The surface this nanobody covered on the heme response regulator HssR ran from a helix, through a loop and along a neighboring strand, mixing charged and hydrophobic side chains with exposed backbone. All structures and binding effects described here were computed, and none was measured.

Target sequence: MVTAKGESKDKVNGFNAGTDDYLVKPFDPVELLLRVKALLKRYNIVLEKKATVGSTTIDLDRLQIHSDEIGSLQIKKKECELLFTLAHSPGKIFTRTQLIERIWGYDYEGDERTVDVHIKRLREQLIAYPDLIITTVRGLGYRLEEV

Starting nanobody: QVQLQESGGGLVQAGGSLRLSCAASGSVFRLRLVGWYRQAPGKEREFVAGITGSDRTKYADSVKGRFTISRDNAKNTVYLQMNSLKPEDTAVYYCAVLNEYDSIELLSDPSSYSYWGQGTQVTVSS

Residues are numbered sequentially along each chain, without an antibody numbering scheme. The binder's CDR1 lay over the target's Ile127, Pro130 and Ile133, while CDR3 stretched from Arg123 and Glu124 on the helix to Thr136, Arg138 and Glu145. This starting design served as the current lead.

The first mutant, p.Asn99Asp/p.Glu105Asp, probably left the binder holding the target far less tightly, as modelled. In CDR3, Asn99 had hydrogen-bonded to the backbone of target Leu132 and Ile134, and Glu105 had formed a salt bridge with target Arg138. Aspartate lacks asparagine's donor group, a possible cause, but the mutant's placement was too uncertain to reveal new contacts.

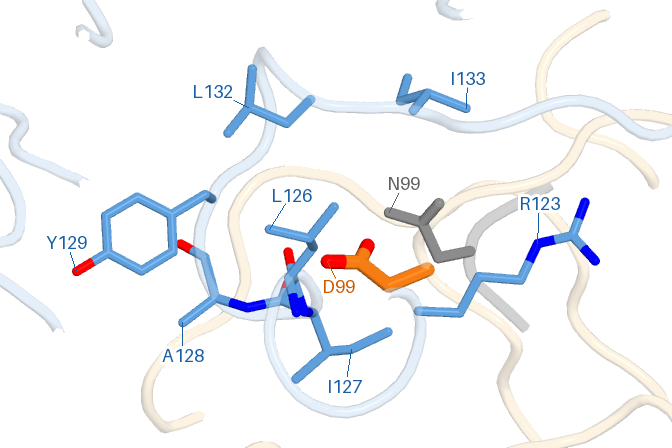
p.Asn99Asp overlaid on the lead's pose near target Arg123, Leu132 and Ile133, with the old side chain gray, the new one orange and target residues blue. Each close-up shows one of several predicted models, with close polar atoms joined by dashes; only those that persist from model to model count as bonds in the text.

Against the target, p.Asn99Asp/p.Glu105Gly/p.Tyr115Glu was predicted to perform far worse than the current lead. Besides altering Asn99, it removed the charge facing target Arg138 and replaced a CDR3 tyrosine that had rested on target Glu124 and Ile127. A second acid beside Glu124 might be repelled, though no reliable structure emerged to check this.

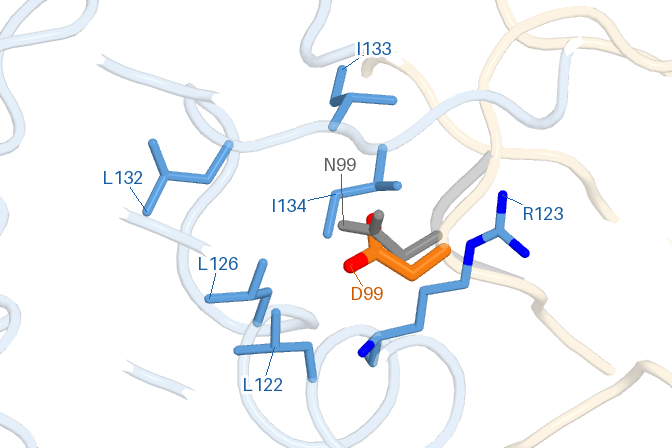
p.Asn99Asp overlaid on the lead's pose, with target Arg123, Leu132 and Ile134.

Once p.Asn99Asp/p.Glu100Tyr/p.Ser114Val was introduced, the predicted interaction weakened sharply. The binder's Glu100 had paired with target Arg123 and hydrogen-bonded to Thr136, while its Ser114 had leaned on target Glu124. Tyrosine cannot supply that salt bridge, but with several changes and an unsettled binding mode, the cause remained open.

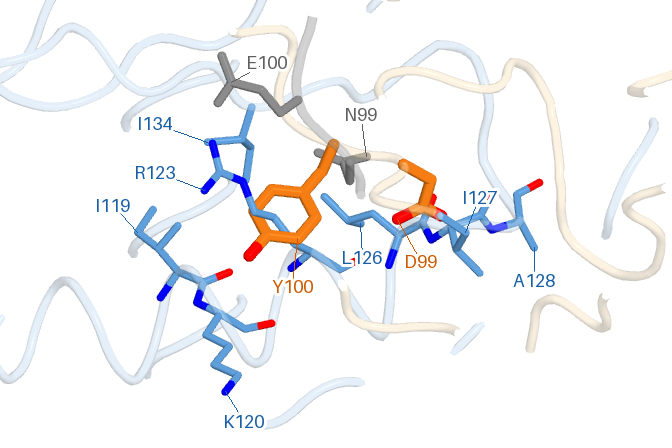
p.Glu100Tyr and p.Asn99Asp overlaid on the lead's pose, with target Lys120, Arg123 and Ile134.

With p.Asn99Asp/p.Glu105Ile/p.Ser114Phe in place, computed binding fell steeply and the complex could not be modelled dependably. Hydrophobic side chains replaced those facing target Arg138 and Glu124. Every mutant so far had shared Asp99, making it a suspect, although it had never been tried alone.

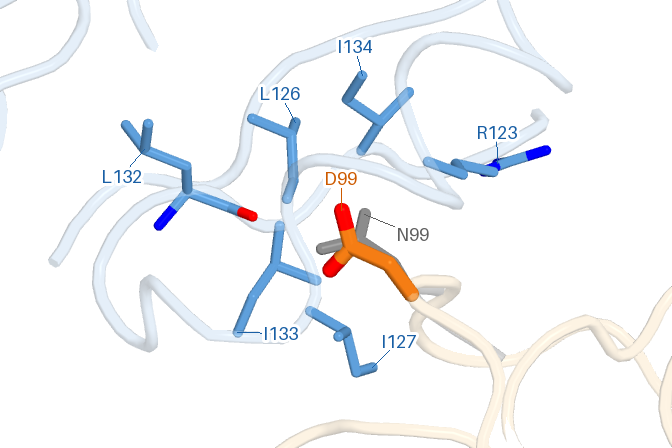
p.Asn99Asp among target Arg123, Leu132, Ile133 and Ile134.

The predicted change for p.Val28Ala/p.Arg32Leu was a large decrease in binding. Both CDR1 residues had touched target Ile127, and Arg32 had also hydrogen-bonded to the backbone of target Leu126, Ile127 and Tyr129. Leucine has no side-chain donors and alanine offers less surface, so either loss could explain why no convincing complex appeared.

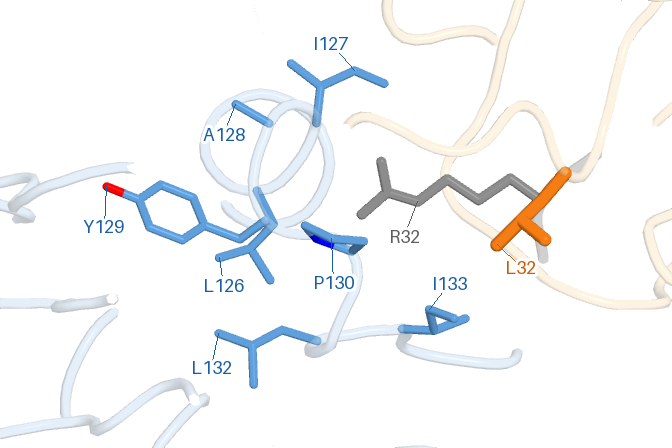
p.Arg32Leu beside target Leu126, Ile127 and Tyr129.

By prediction, p.Tyr101Leu/p.Glu105Asp probably loosened the binder's grip considerably. In CDR3, Tyr101 had lain against target Glu145, and leucine lacks its broad ring, whereas Asp105 retained the charge facing target Arg138. The binder's position was too doubtful to show what either replacement touched.

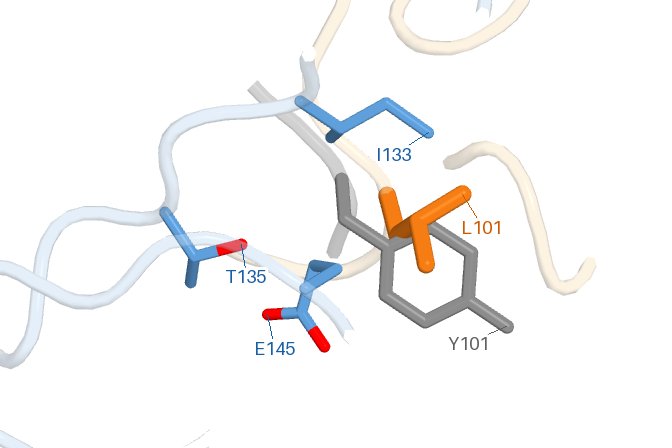
p.Tyr101Leu near target Ile133, Thr135 and Glu145.

The p.Asn99Val/p.Glu105Ser/p.Ser111Thr mutant was expected to fare much worse against the target than the current lead, and lacked a trustworthy model. Valine could not reproduce the side-chain hydrogen bonds of Asn99, nor serine the salt bridge to target Arg138. The binder's Ser111 had only grazed target Lys120, so it seemed to have less to lose.

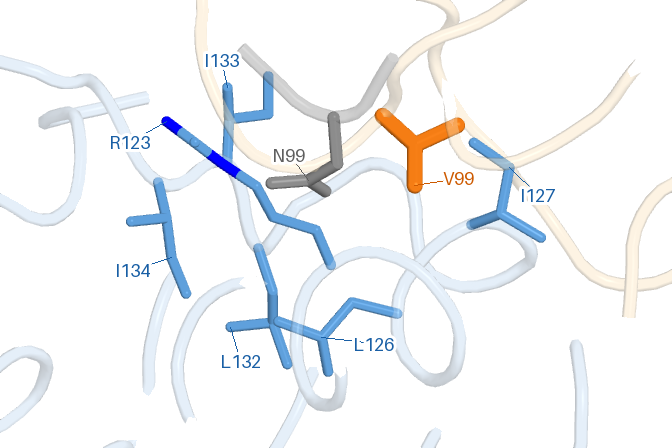
p.Asn99Val overlaid on the lead's pose, with target Arg123, Leu132 and Ile134.

After p.Arg30His/p.Arg32Ser was introduced, the modelled interaction became much weaker. The binder shifted to a different pose, in which Ser32 made no lasting contact and His30 hydrogen-bonded to target Arg138; Arg30 had merely brushed target Pro130 and Ile133. This second setback on replacing Arg32 suggested that its backbone bonds helped seat CDR1.

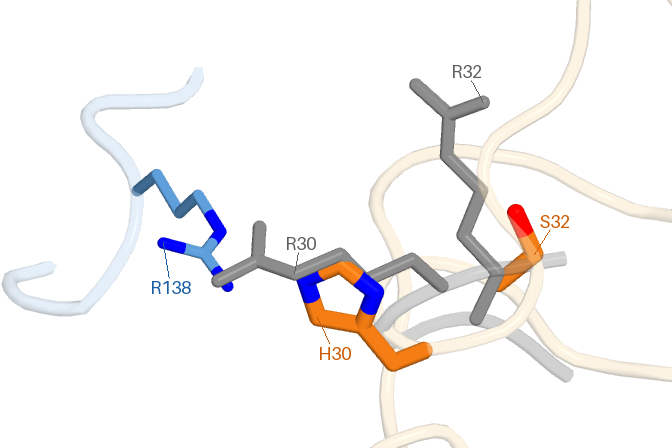
p.Arg32Ser and p.Arg30His near target Arg138, with the old binder overlaid on the new pose.

With p.Tyr101Ser/p.Ser111Asp, predicted binding dropped a long way. Serine removed the ring that had covered target Glu145. Aspartate might in principle have attracted target Lys120, but the binding geometry was too uncertain to show any such pairing.

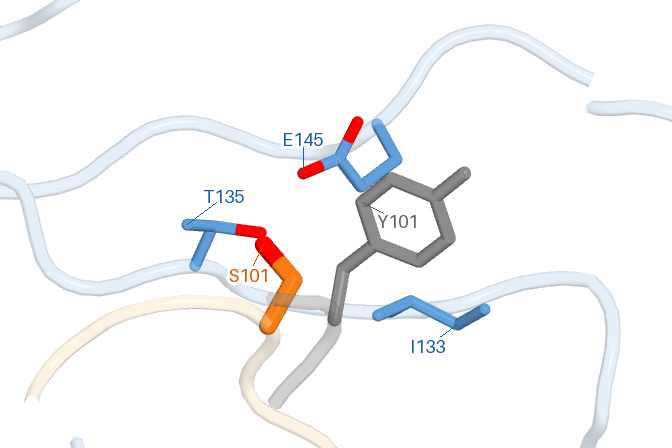
p.Tyr101Ser near target Ile133, Thr135 and Glu145.

For p.Tyr101His/p.Ser114Lys, the computed effect was a steep decrease in binding. Histidine offered a smaller ring toward target Glu145, and lysine a complementary charge toward target Glu124, yet no well-defined complex resulted. The old contacts did not readily explain this, though tyrosine's size may have mattered.

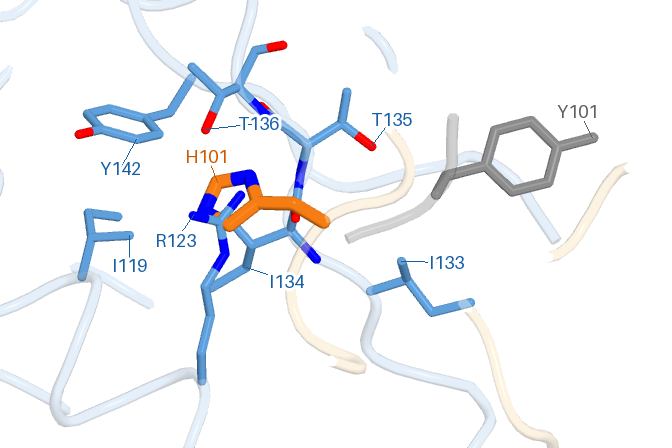
p.Tyr101His overlaid on the lead's pose, with target Ile133, Thr135 and Tyr142.

The pair p.Leu106Ile/p.Tyr115Arg probably left the binder attached far less tightly, according to a prediction that gave no firm placement. In CDR3, Leu106 had scarcely reached target Thr136, while Tyr115 had touched target Ile127 and hydrogen-bonded to the Glu124 backbone. Like glutamate earlier, arginine may have suited that hydrophobic isoleucine poorly.

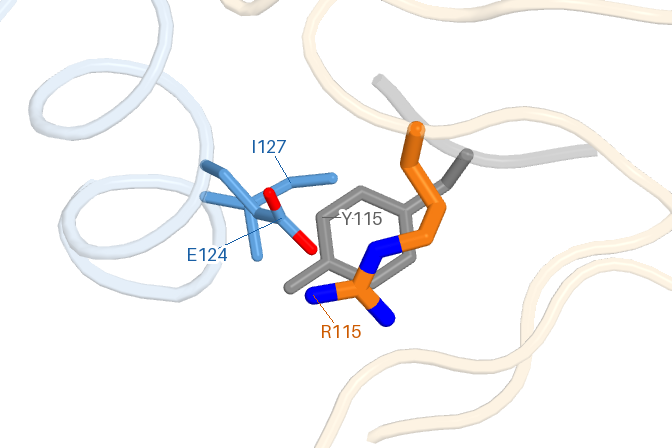
p.Tyr115Arg beside target Glu124 and Ile127.

Against the target, p.Leu31Ile/p.Glu105Ile/p.Ser111Pro was predicted to do far worse than the current lead. It changed the branching of the CDR1 leucine resting on target Ile133, removed the acid facing target Arg138 and put a rigid proline into CDR3. Without a credible model, these effects could not be separated.

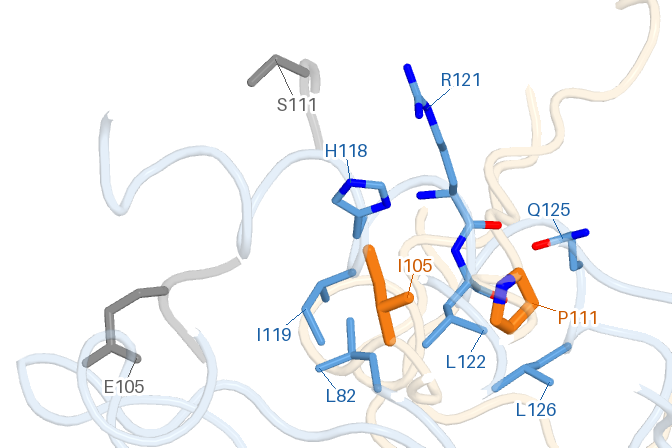
p.Glu105Ile and p.Ser111Pro overlaid on the lead's pose, with target His118, Arg121 and Gln125.

Once p.Leu31Tyr/p.Glu105Asp/p.Ser112Thr was introduced, the predicted interaction strengthened, and this mutant became the current lead. The binder's Tyr31 kept leucine's contact with target Ile133 and extended to Val147, which the binder's Tyr101 now touched too. Asp105 preserved the salt bridge to target Arg138, and binder position 112 made no consistent contact before or after. Wider hydrophobic coverage plausibly helped, although no mutation was isolated. Since Asp105 was tolerated here, its earlier partners, Asp99 and Leu101, looked more responsible for those losses.

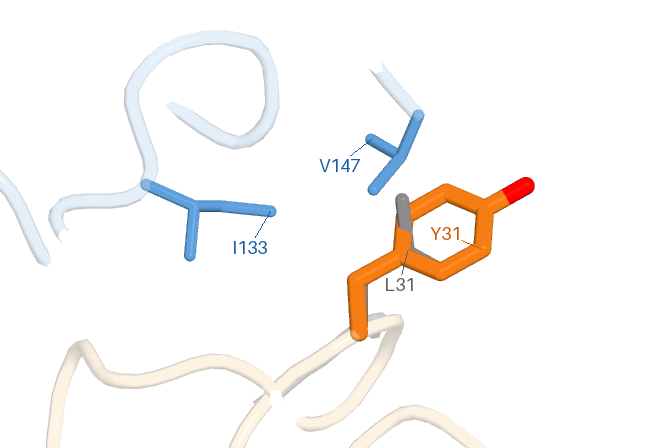
p.Leu31Tyr beside target Ile133 and Val147.

With p.Asn99Ser/p.Tyr101Leu/p.Asp105Gly added to that lead, expected binding fell drastically and the binder's placement became unreliable. The mutations removed the amide bonding to the target backbone, the ring against target Glu145 and Val147, and the acid paired with Arg138. Any of these could have contributed.

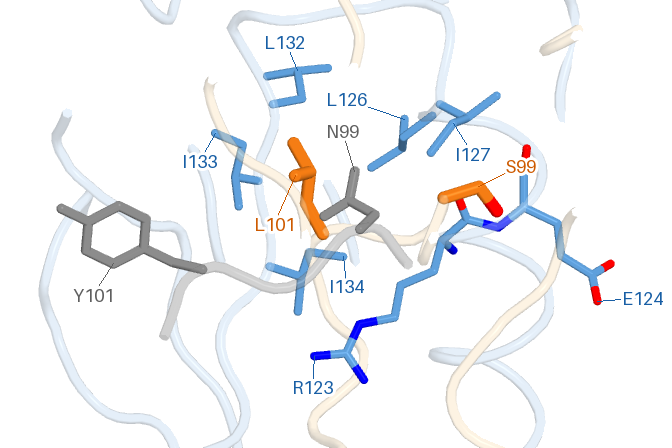
p.Asn99Ser and p.Tyr101Leu overlaid on the lead's pose, with target Arg123, Leu132 and Ile134.

The predicted change for p.Thr112Ser/p.Tyr115Leu was an increase in binding over the current lead, which it replaced. The binder's Leu115 kept tyrosine's contact with target Ile127 but gave up those with Glu124, and the restored Ser112 lightly touched target Lys120. Elsewhere on the binder, Val2 gained contact with target Ala128, the Ser111 backbone hydrogen-bonded to Lys120, and Ser114 met Ile127 as Val97 left it. The smaller leucine may have let CDR3 settle against the helix, though the mutations were not separated.

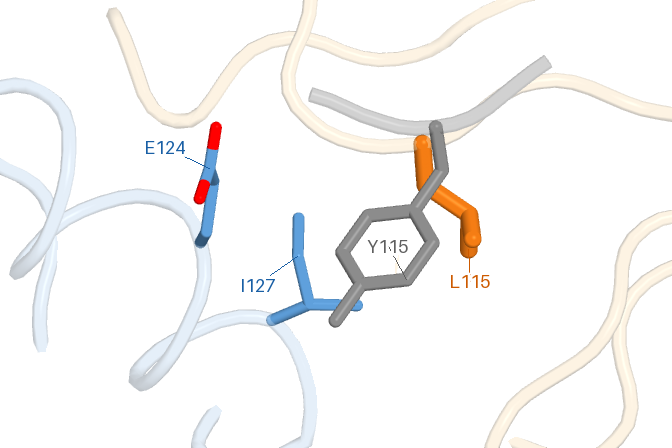
p.Tyr115Leu beside target Glu124 and Ile127.

That mutant was the best overall, carrying p.Leu31Tyr/p.Glu105Asp/p.Tyr115Leu relative to the start, with better predicted binding and a confidently modelled interface.

Final nanobody: QVQLQESGGGLVQAGGSLRLSCAASGSVFRYRLVGWYRQAPGKEREFVAGITGSDRTKYADSVKGRFTISRDNAKNTVYLQMNSLKPEDTAVYYCAVLNEYDSIDLLSDPSSYSLWGQGTQVTVSS

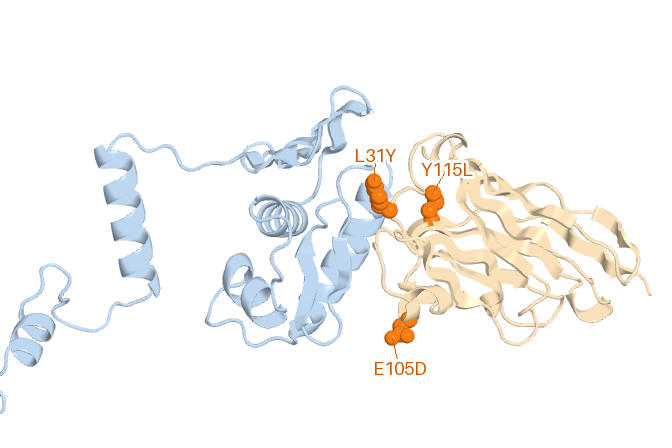
The final complex, with the target pale blue, the binder pale orange and side chains differing from the start as orange spheres.

For this target, the predictions favored side chains that hydrogen-bond to its exposed backbone, supplied by the binder's Arg32 and Asn99, and acids facing its arginines: Glu100 for Arg123, and glutamate or aspartate at 105 for Arg138. They also favored tyrosines at binder positions 31 and 101 over the target's Ile133, Glu145 and Val147, and nonpolar cover for target Ile127 from the binder's Val2, Val28 and Leu115. Although mutations always came in combination, the predictions argued against replacing the binder's Arg32, Asn99 or Tyr101, removing the negative charge at 100 or 105, or putting a charge at 115.